Mutations in a nanobody designed against an AMP-binding enzyme C-terminal domain

Target, an AMP-binding enzyme C-terminal domain-containing protein from a Peptococcaceae bacterium: MMQKKTPERALFNYRELEDYLLTYPSVADVAVLPDLAVGEEVIAYVVPVPGVFDPERLKAFFMKKLKSRNITGFIEYRDSLPRSNTGKLYIRRLLKAVVEEK

Starting nanobody (VHH): EVQLVESGGGVVQPGGSLRLSCAASGSIDSSSILAWYRQAPGKQRELVALIYNEDVYQSADSVKGRFTISRVNAKDTVYLQMNSLRPEDTALYYCYMLRFYYRSFRAYWGQGTLVTVSS

In silico complex, binder last:
Amino acid sequence: MMQKKTPERALFNYRELEDYLLTYPSVADVAVLPDLAVGEEVIAYVVPVPGVFDPERLKAFFMKKLKSRNITGFIEYRDSLPRSNTGKLYIRRLLKAVVEEK
Amino acid sequence: EVQLVESGGGVVQPGGSLRLSCAASGSIDSSSILAWYRQAPGKQRELVALIYNEDVYQSADSVKGRFTISRVNAKDTVYLQMNSLRPEDTALYYCYMLRFYYRSFRAYWGQGTLVTVSS
């Protein structure tokens, strides 16, 4: 008996989730990636705006969007994201921070 | 659209070796993240090894030193060399590609190839 991994070869546009989170006032920067430990869930790496923010409200804001897209995920907070001076994400540095810590 | 097709699975005795291959229907470039995952019956899928450019990352201590991921971009192929196989390595092995395209990631999965390690 063959067991197949589902879902199929799906294109998923993480930019939509990033743009959505960037509308929230206490989000200064965000990158959304799959959870590389399992490859299906999403992780939003959020850099909060300095000052007062409510993590539970931001979580609820994110979960509403995830539910509307029938996907699961969670938020991890970071002090900064590894970006070049042109704003491009340095994937190698992020991979080390994410994969090696797990 | 990219399709990933795994091959090389089979039945092998403990201590044996297998080499899994994953052929991509589109070009593999240096910005693609390539990985092998495995899922044993009744278990959660887990990352076995991941390669980005020439940097290799492994998440399972039980496979360190035994499994090696590699890629040959000219052949649009990624490999998993599995040595010193154990019964607990029995699983369906999946090829995975995460491609950064413009401002977003696109994830692709293969259909899986079965590896059975038994006497």

The site comprised a target helix spanning I91 to E100, the segment from L33 to E40, and an N-terminal stretch around L11 and Y14. Initially the binder's CDR1 and CDR2 faced the helix, its framework Y37, R45 and L47 met target L36 to E40, and its CDR3 lay against the N-terminal stretch and target L33 and P34. Numbering is sequential along each chain and follows no antibody scheme. All complexes were modeled, so every structure and binding outcome is a prediction rather than a measurement.

1. Y52V replaced a CDR2 tyrosine that rested against target I91, R92 and L95. The variant ranked worse than the starting design. It gave no reliable pose, though valine was plausibly too short to cover the same stretch of helix.

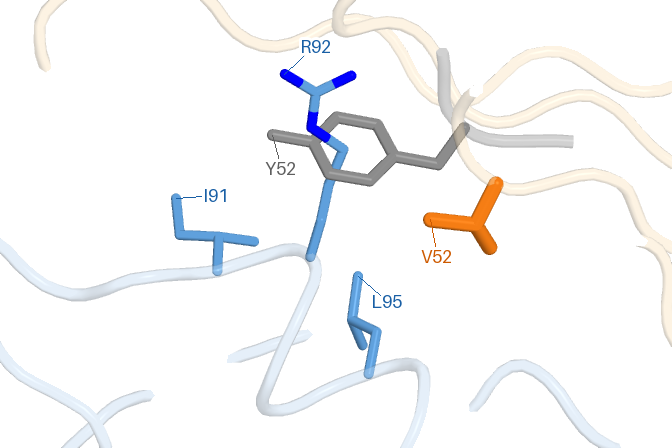
Y52V beside target I91, R92 and L95, with the old side chain in gray, the new one in orange and target residues in blue. In every panel, a dashed line is a polar contact in that particular model; the text follows the consensus of the predictions, so the two can differ.

2. L98R altered a CDR3 leucine in contact with target P34. Predicted affinity fell sharply. The binder could not be placed with confidence; a charged group may have been costly to bury against the nonpolar proline.

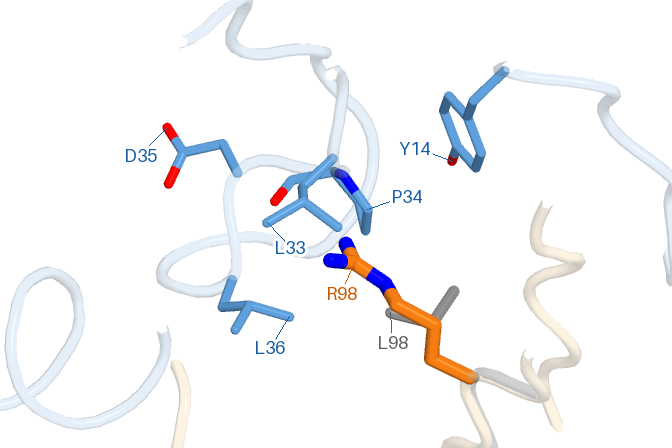
L98R, laid onto the earlier design's pose, near target Y14 and L33 to L36.

3. R106F changed a CDR3 arginine that lay against target L11. The variant ranked better and became the running best. In a shifted pose, F106 met target R9 and A10, while binder F105 and Y96 gained hydrogen bonds to the backbone of target L11 and G39, respectively. Binder L47 lost its backbone bond to target A37. Removing a positive charge near target R9 may have let CDR3 settle along the strand.

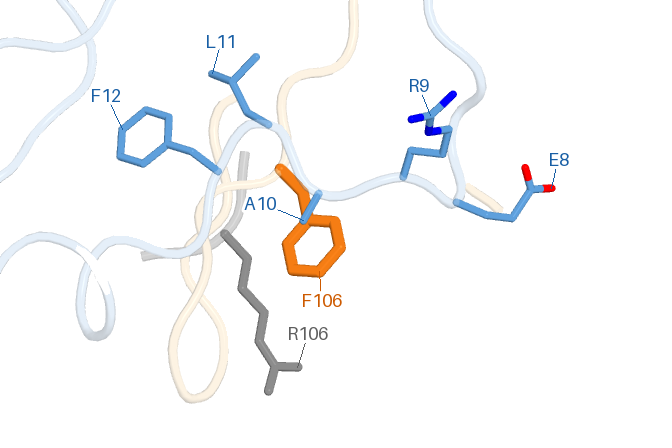
R106F with target E8 to F12.

4. Y52V/F105Q altered two aromatic residues of the R106F design. Y52 contacted target I91, R92 and L95, while F105, in CDR3, touched target F12, Y14, L33 and P34 and made backbone hydrogen bonds with L11 and F12. The pair was predicted to destabilize the complex greatly. No dependable pose emerged, perhaps because two separate parts of the interface were disturbed at once.

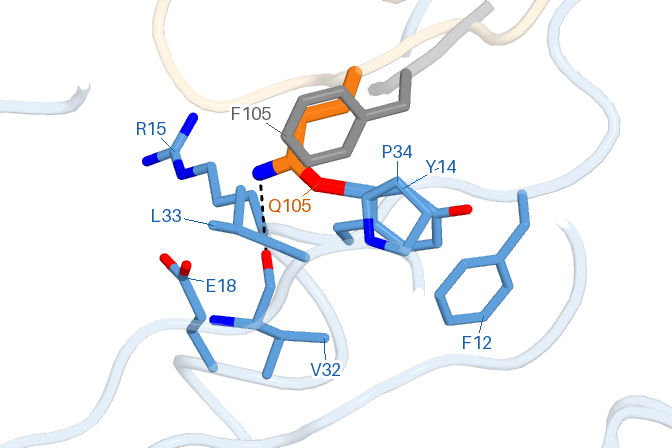
F105Q with target F12, Y14, E18, L33, P34 and their neighbors.

5. F105Q alone removed the ring from the patch formed by target F12, Y14, L33 and P34. Predicted affinity fell. The pose moved, and Q105 touched target Y14 and hydrogen-bonded to E18, but the backbone pairing with L11 and F12 was gone. A polar amide appeared to suit this hydrophobic patch poorly.

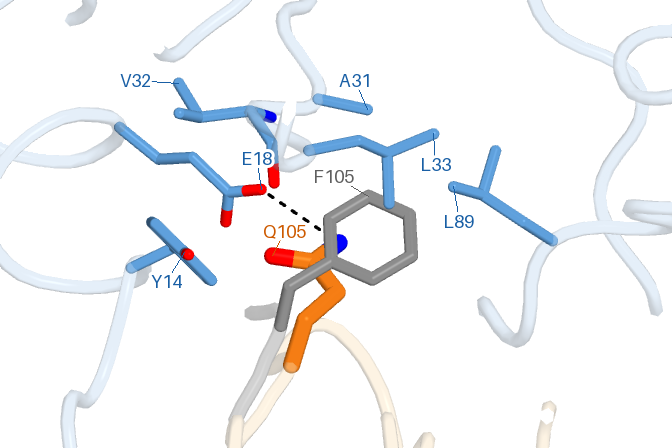
F105Q near target Y14, E18 and L33, with the old binder laid onto the new pose.

6. L98F/S104M enlarged two CDR3 residues: L98, against target P34, and S104, which only grazed target A10, F12, N13 and Y14. This variant ranked below the running best. F98 still met P34 and M104 reached target L11 and N13, but binder F105 and Y96 lost their bonds to the backbone of target L11 and G39. Either larger side chain could have nudged CDR3 out of place.

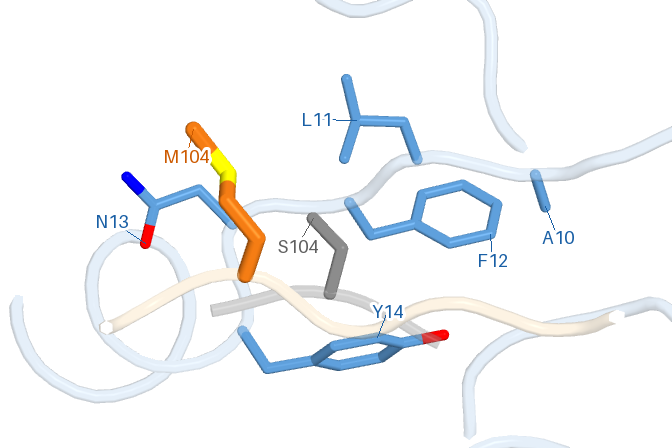
S104M with target A10 to Y14.

7. Y52V, now alone on the R106F background, again shortened the residue covering target I91, R92 and L95. The mutation was predicted to destabilize the complex. V52 reached only R92, binder D55 lost its salt bridge to that arginine, and binder Y57 lost its hydrogen bond to the R92 backbone and its contact with L95. The ring at 52 probably helped position its CDR2 neighbors.

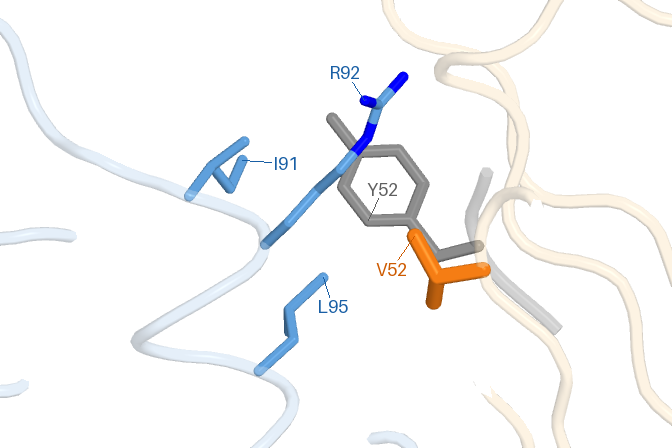
Y52V on the R106F background, beside target I91, R92 and L95.

8. Y52L/Y57G replaced both CDR2 tyrosines: Y52, on target I91, R92 and L95, and Y57, which bonded to the R92 backbone and lay along L95, K96 and V99. The variant ranked worse. L52 touched only R92, G57 made no lasting contact, and the binder's D55 salt bridge disappeared. New contacts from binder L50 and Q58 to target V99 apparently could not make up for the two rings.

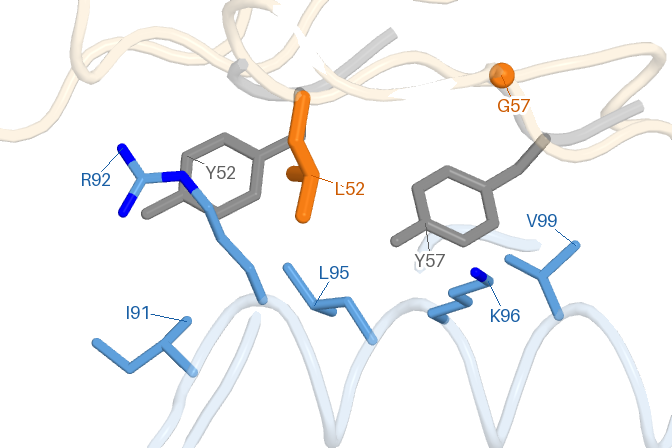
Y52L/Y57G with target I91, R92, L95, K96 and V99.

9. I33T changed a CDR1 isoleucine that leaned on target L95. Predicted affinity dropped. T33 merely brushed L95, and binder Y57 also lost touch with it, suggesting that the smaller, more polar residue loosened the hydrophobic cluster around this leucine.

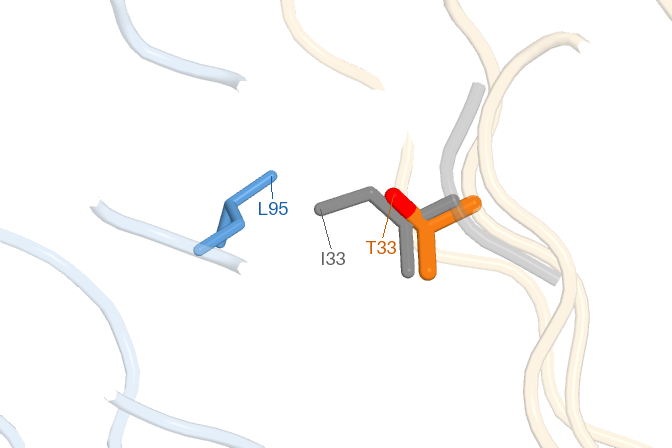
I33T beside target L95.

10. S104A removed the hydroxyl from the serine that skimmed target A10, F12, N13 and Y14. The variant ranked worse than the running best. The pose shifted, A104 lay loosely near target N13 and R15, and binder Y96 let go of target G39. The slight contacts of the serine did not explain the result.

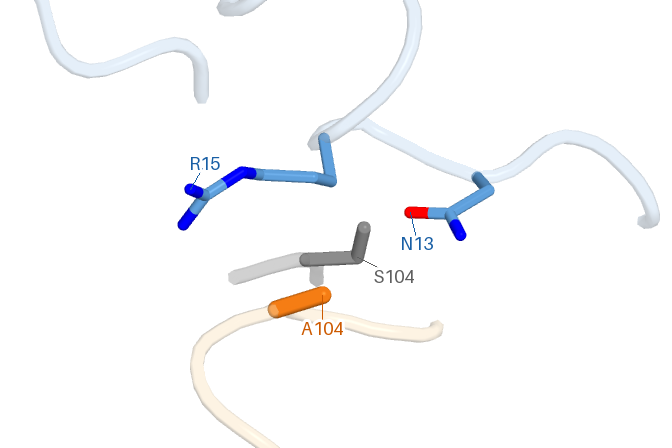
S104A near target N13 and R15, with the old binder laid onto the new pose.

11. Y52F/Y57T took the hydroxyl from Y52, on target I91, R92 and L95, and the ring from Y57, which spanned target R92 to V99. Together they were predicted to destabilize the complex. F52 moved to target L95 and K96, and T57 had no consistent partner. The shifted pose also lacked the binder's D55 salt bridge and its CDR3 backbone bonds to target F12 and Y14. F52 may have drifted toward space that Y57 vacated, so phenylalanine alone could not be judged.

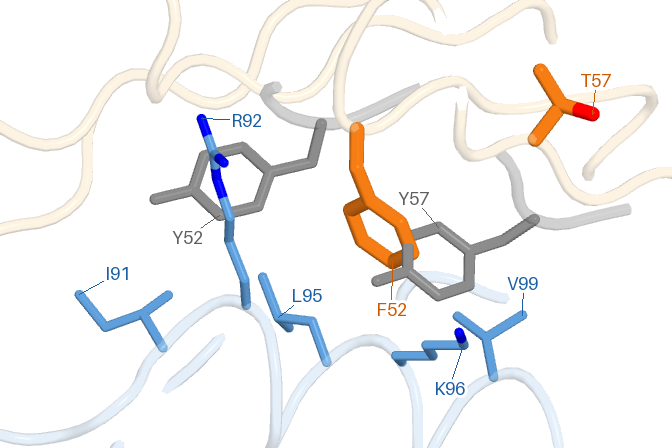
Y52F/Y57T with target I91, R92, L95, K96 and V99.

12. S104W/F105V changed the serine lightly touching target A10, F12, N13 and Y14, and the phenylalanine on target F12, Y14, L33 and P34. Predicted affinity rose, and the variant became the running best, with R106F retained. W104 lay against target A10, F12 and N13. V105 kept the backbone pairing with L11 and F12 and the contacts with F12 and P34, and binder Y37 gained a hydrogen bond to the target G39 backbone. The indole may have covered surface that serine left open while valine, which favors strands, preserved the pairing, but neither mutation was tested alone.

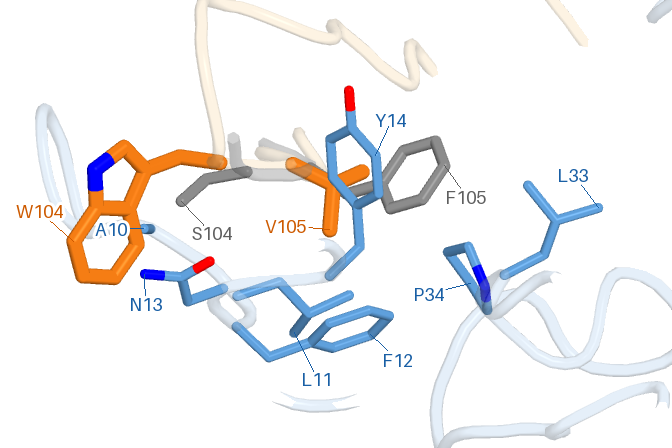
S104W/F105V with target A10 to Y14, L33 and P34.

13. S59R/Y102F altered a CDR2 serine at the edge of target V99 and a CDR3 tyrosine whose backbone bonded to target Y14. Predicted affinity was essentially unchanged, and the mutations were not kept. F102 retained the bond, which needed no hydroxyl. R59 reached target K102, where repulsion between like charges may have offset the added contact.

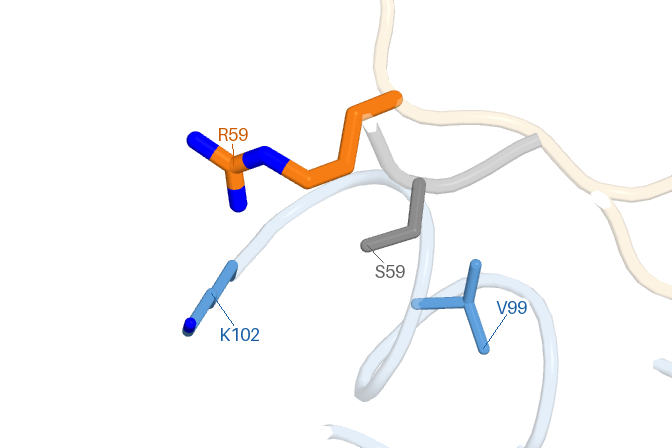
S59R near target V99 and K102.

14. Y57I replaced the tyrosine that now bonded to the target R92 backbone and extended over L95, K96, V99 and E100. The variant ranked worse. I57 kept only L95 and K96, and binder Y37 and L47 lost their bonds to the backbone of target G39 and A37. Hydrophobicity alone seemed insufficient without the tyrosine's reach and hydroxyl.

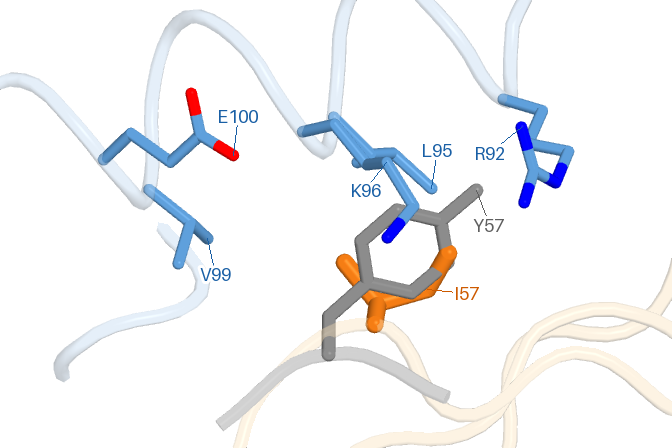
Y57I with target R92, L95, K96, V99 and E100.

15. Y52L/F100M exchanged two rings for flexible side chains: Y52, on target I91, R92 and L95, and F100, in CDR3, on target Y14 and L33. Predicted affinity fell steeply. In a shifted pose, L52 met target L95 and K96 and bonded to R92 through its own backbone, M100 moved to target I91, and binder Y37 lost contacts with target L36 and G39. Both rings may have helped fix the binder's orientation, though their shares could not be separated.

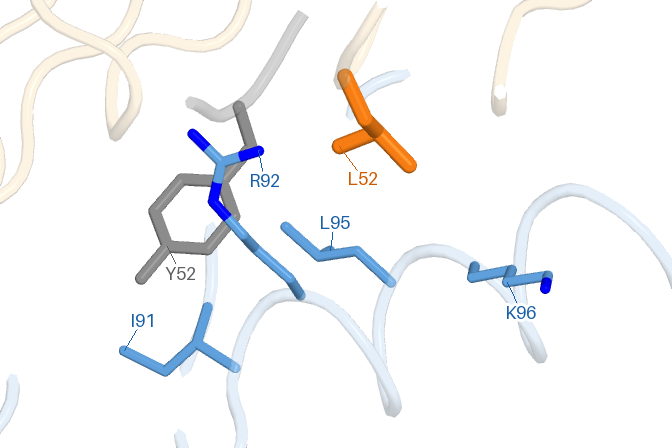
Y52L with target I91, R92, L95 and K96.

16. V105Q changed the valine that touched target F12 and P34 and paired with the backbone of L11 and F12. It was predicted to destabilize the complex severely. Q105 stayed on F12, touched target Y14 and bonded to the target V32 backbone, but lost P34 and the pairing with L11. Binder Y37, Y96 and Y102 also lost hydrogen bonds. As in variant 5, a new polar bond seemed a poor trade for nonpolar contact here.

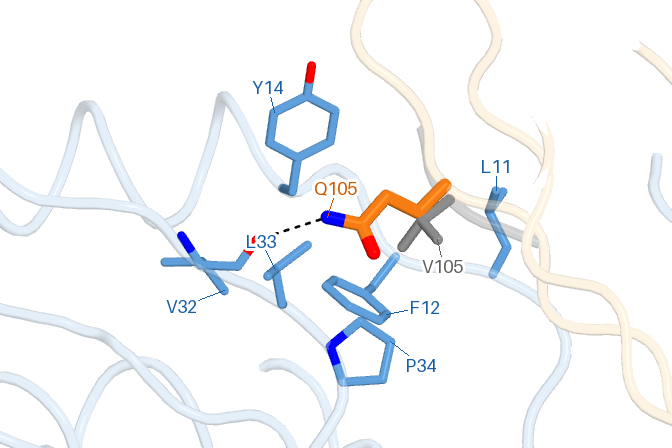
V105Q with target L11, F12, Y14 and V32 to P34.

The best design overall was variant 12, carrying S104W/F105V/R106F. It ranked far better than the starting design, and its interface was predicted with moderate confidence.

Final sequence: EVQLVESGGGVVQPGGSLRLSCAASGSIDSSSILAWYRQAPGKQRELVALIYNEDVYQSADSVKGRFTISRVNAKDTVYLQMNSLRPEDTALYYCYMLRFYYRWVFAYWGQGTLVTVSS

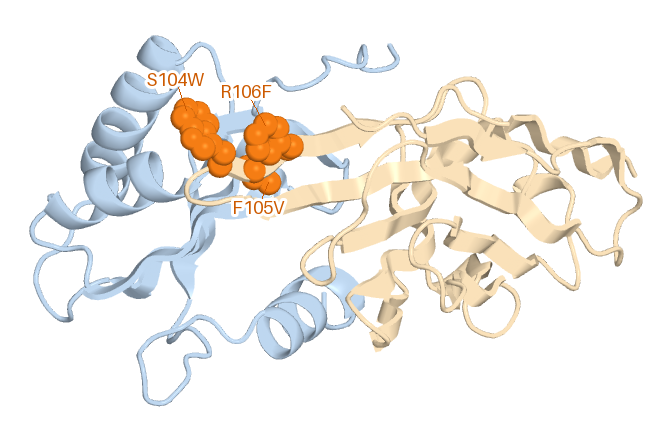
The final complex, with the target in pale blue, the binder in pale orange and side chains that differ from the start as orange spheres.

Along the target's N-terminal stretch, the predictions favored a CDR3 that paired with the backbone of L11, F12 and Y14. They preferred phenylalanine to arginine at binder 106, beside target R9 and A10, and favored tryptophan at 104 together with valine at 105. Binder 105 and 98, facing target P34, fared best with nonpolar side chains; glutamine at 105 and arginine at 98 were the changes to avoid. Binder F100 covered target Y14 and L33, although its role was never isolated.

On the helix, the predictions favored hydrophobic and aromatic cover around target L95, from isoleucine at binder 33 and tyrosines at 52 and 57, the latter also bonding to the target R92 backbone. Every variant with a smaller residue at one of these positions ranked worse. Between the two regions, binder Y37, R45, L47 and Y96 bonded to the backbone of target L36 to G39, and R45 formed a salt bridge with target E40. These residues were never mutated, so their importance rests on the modeled contacts alone.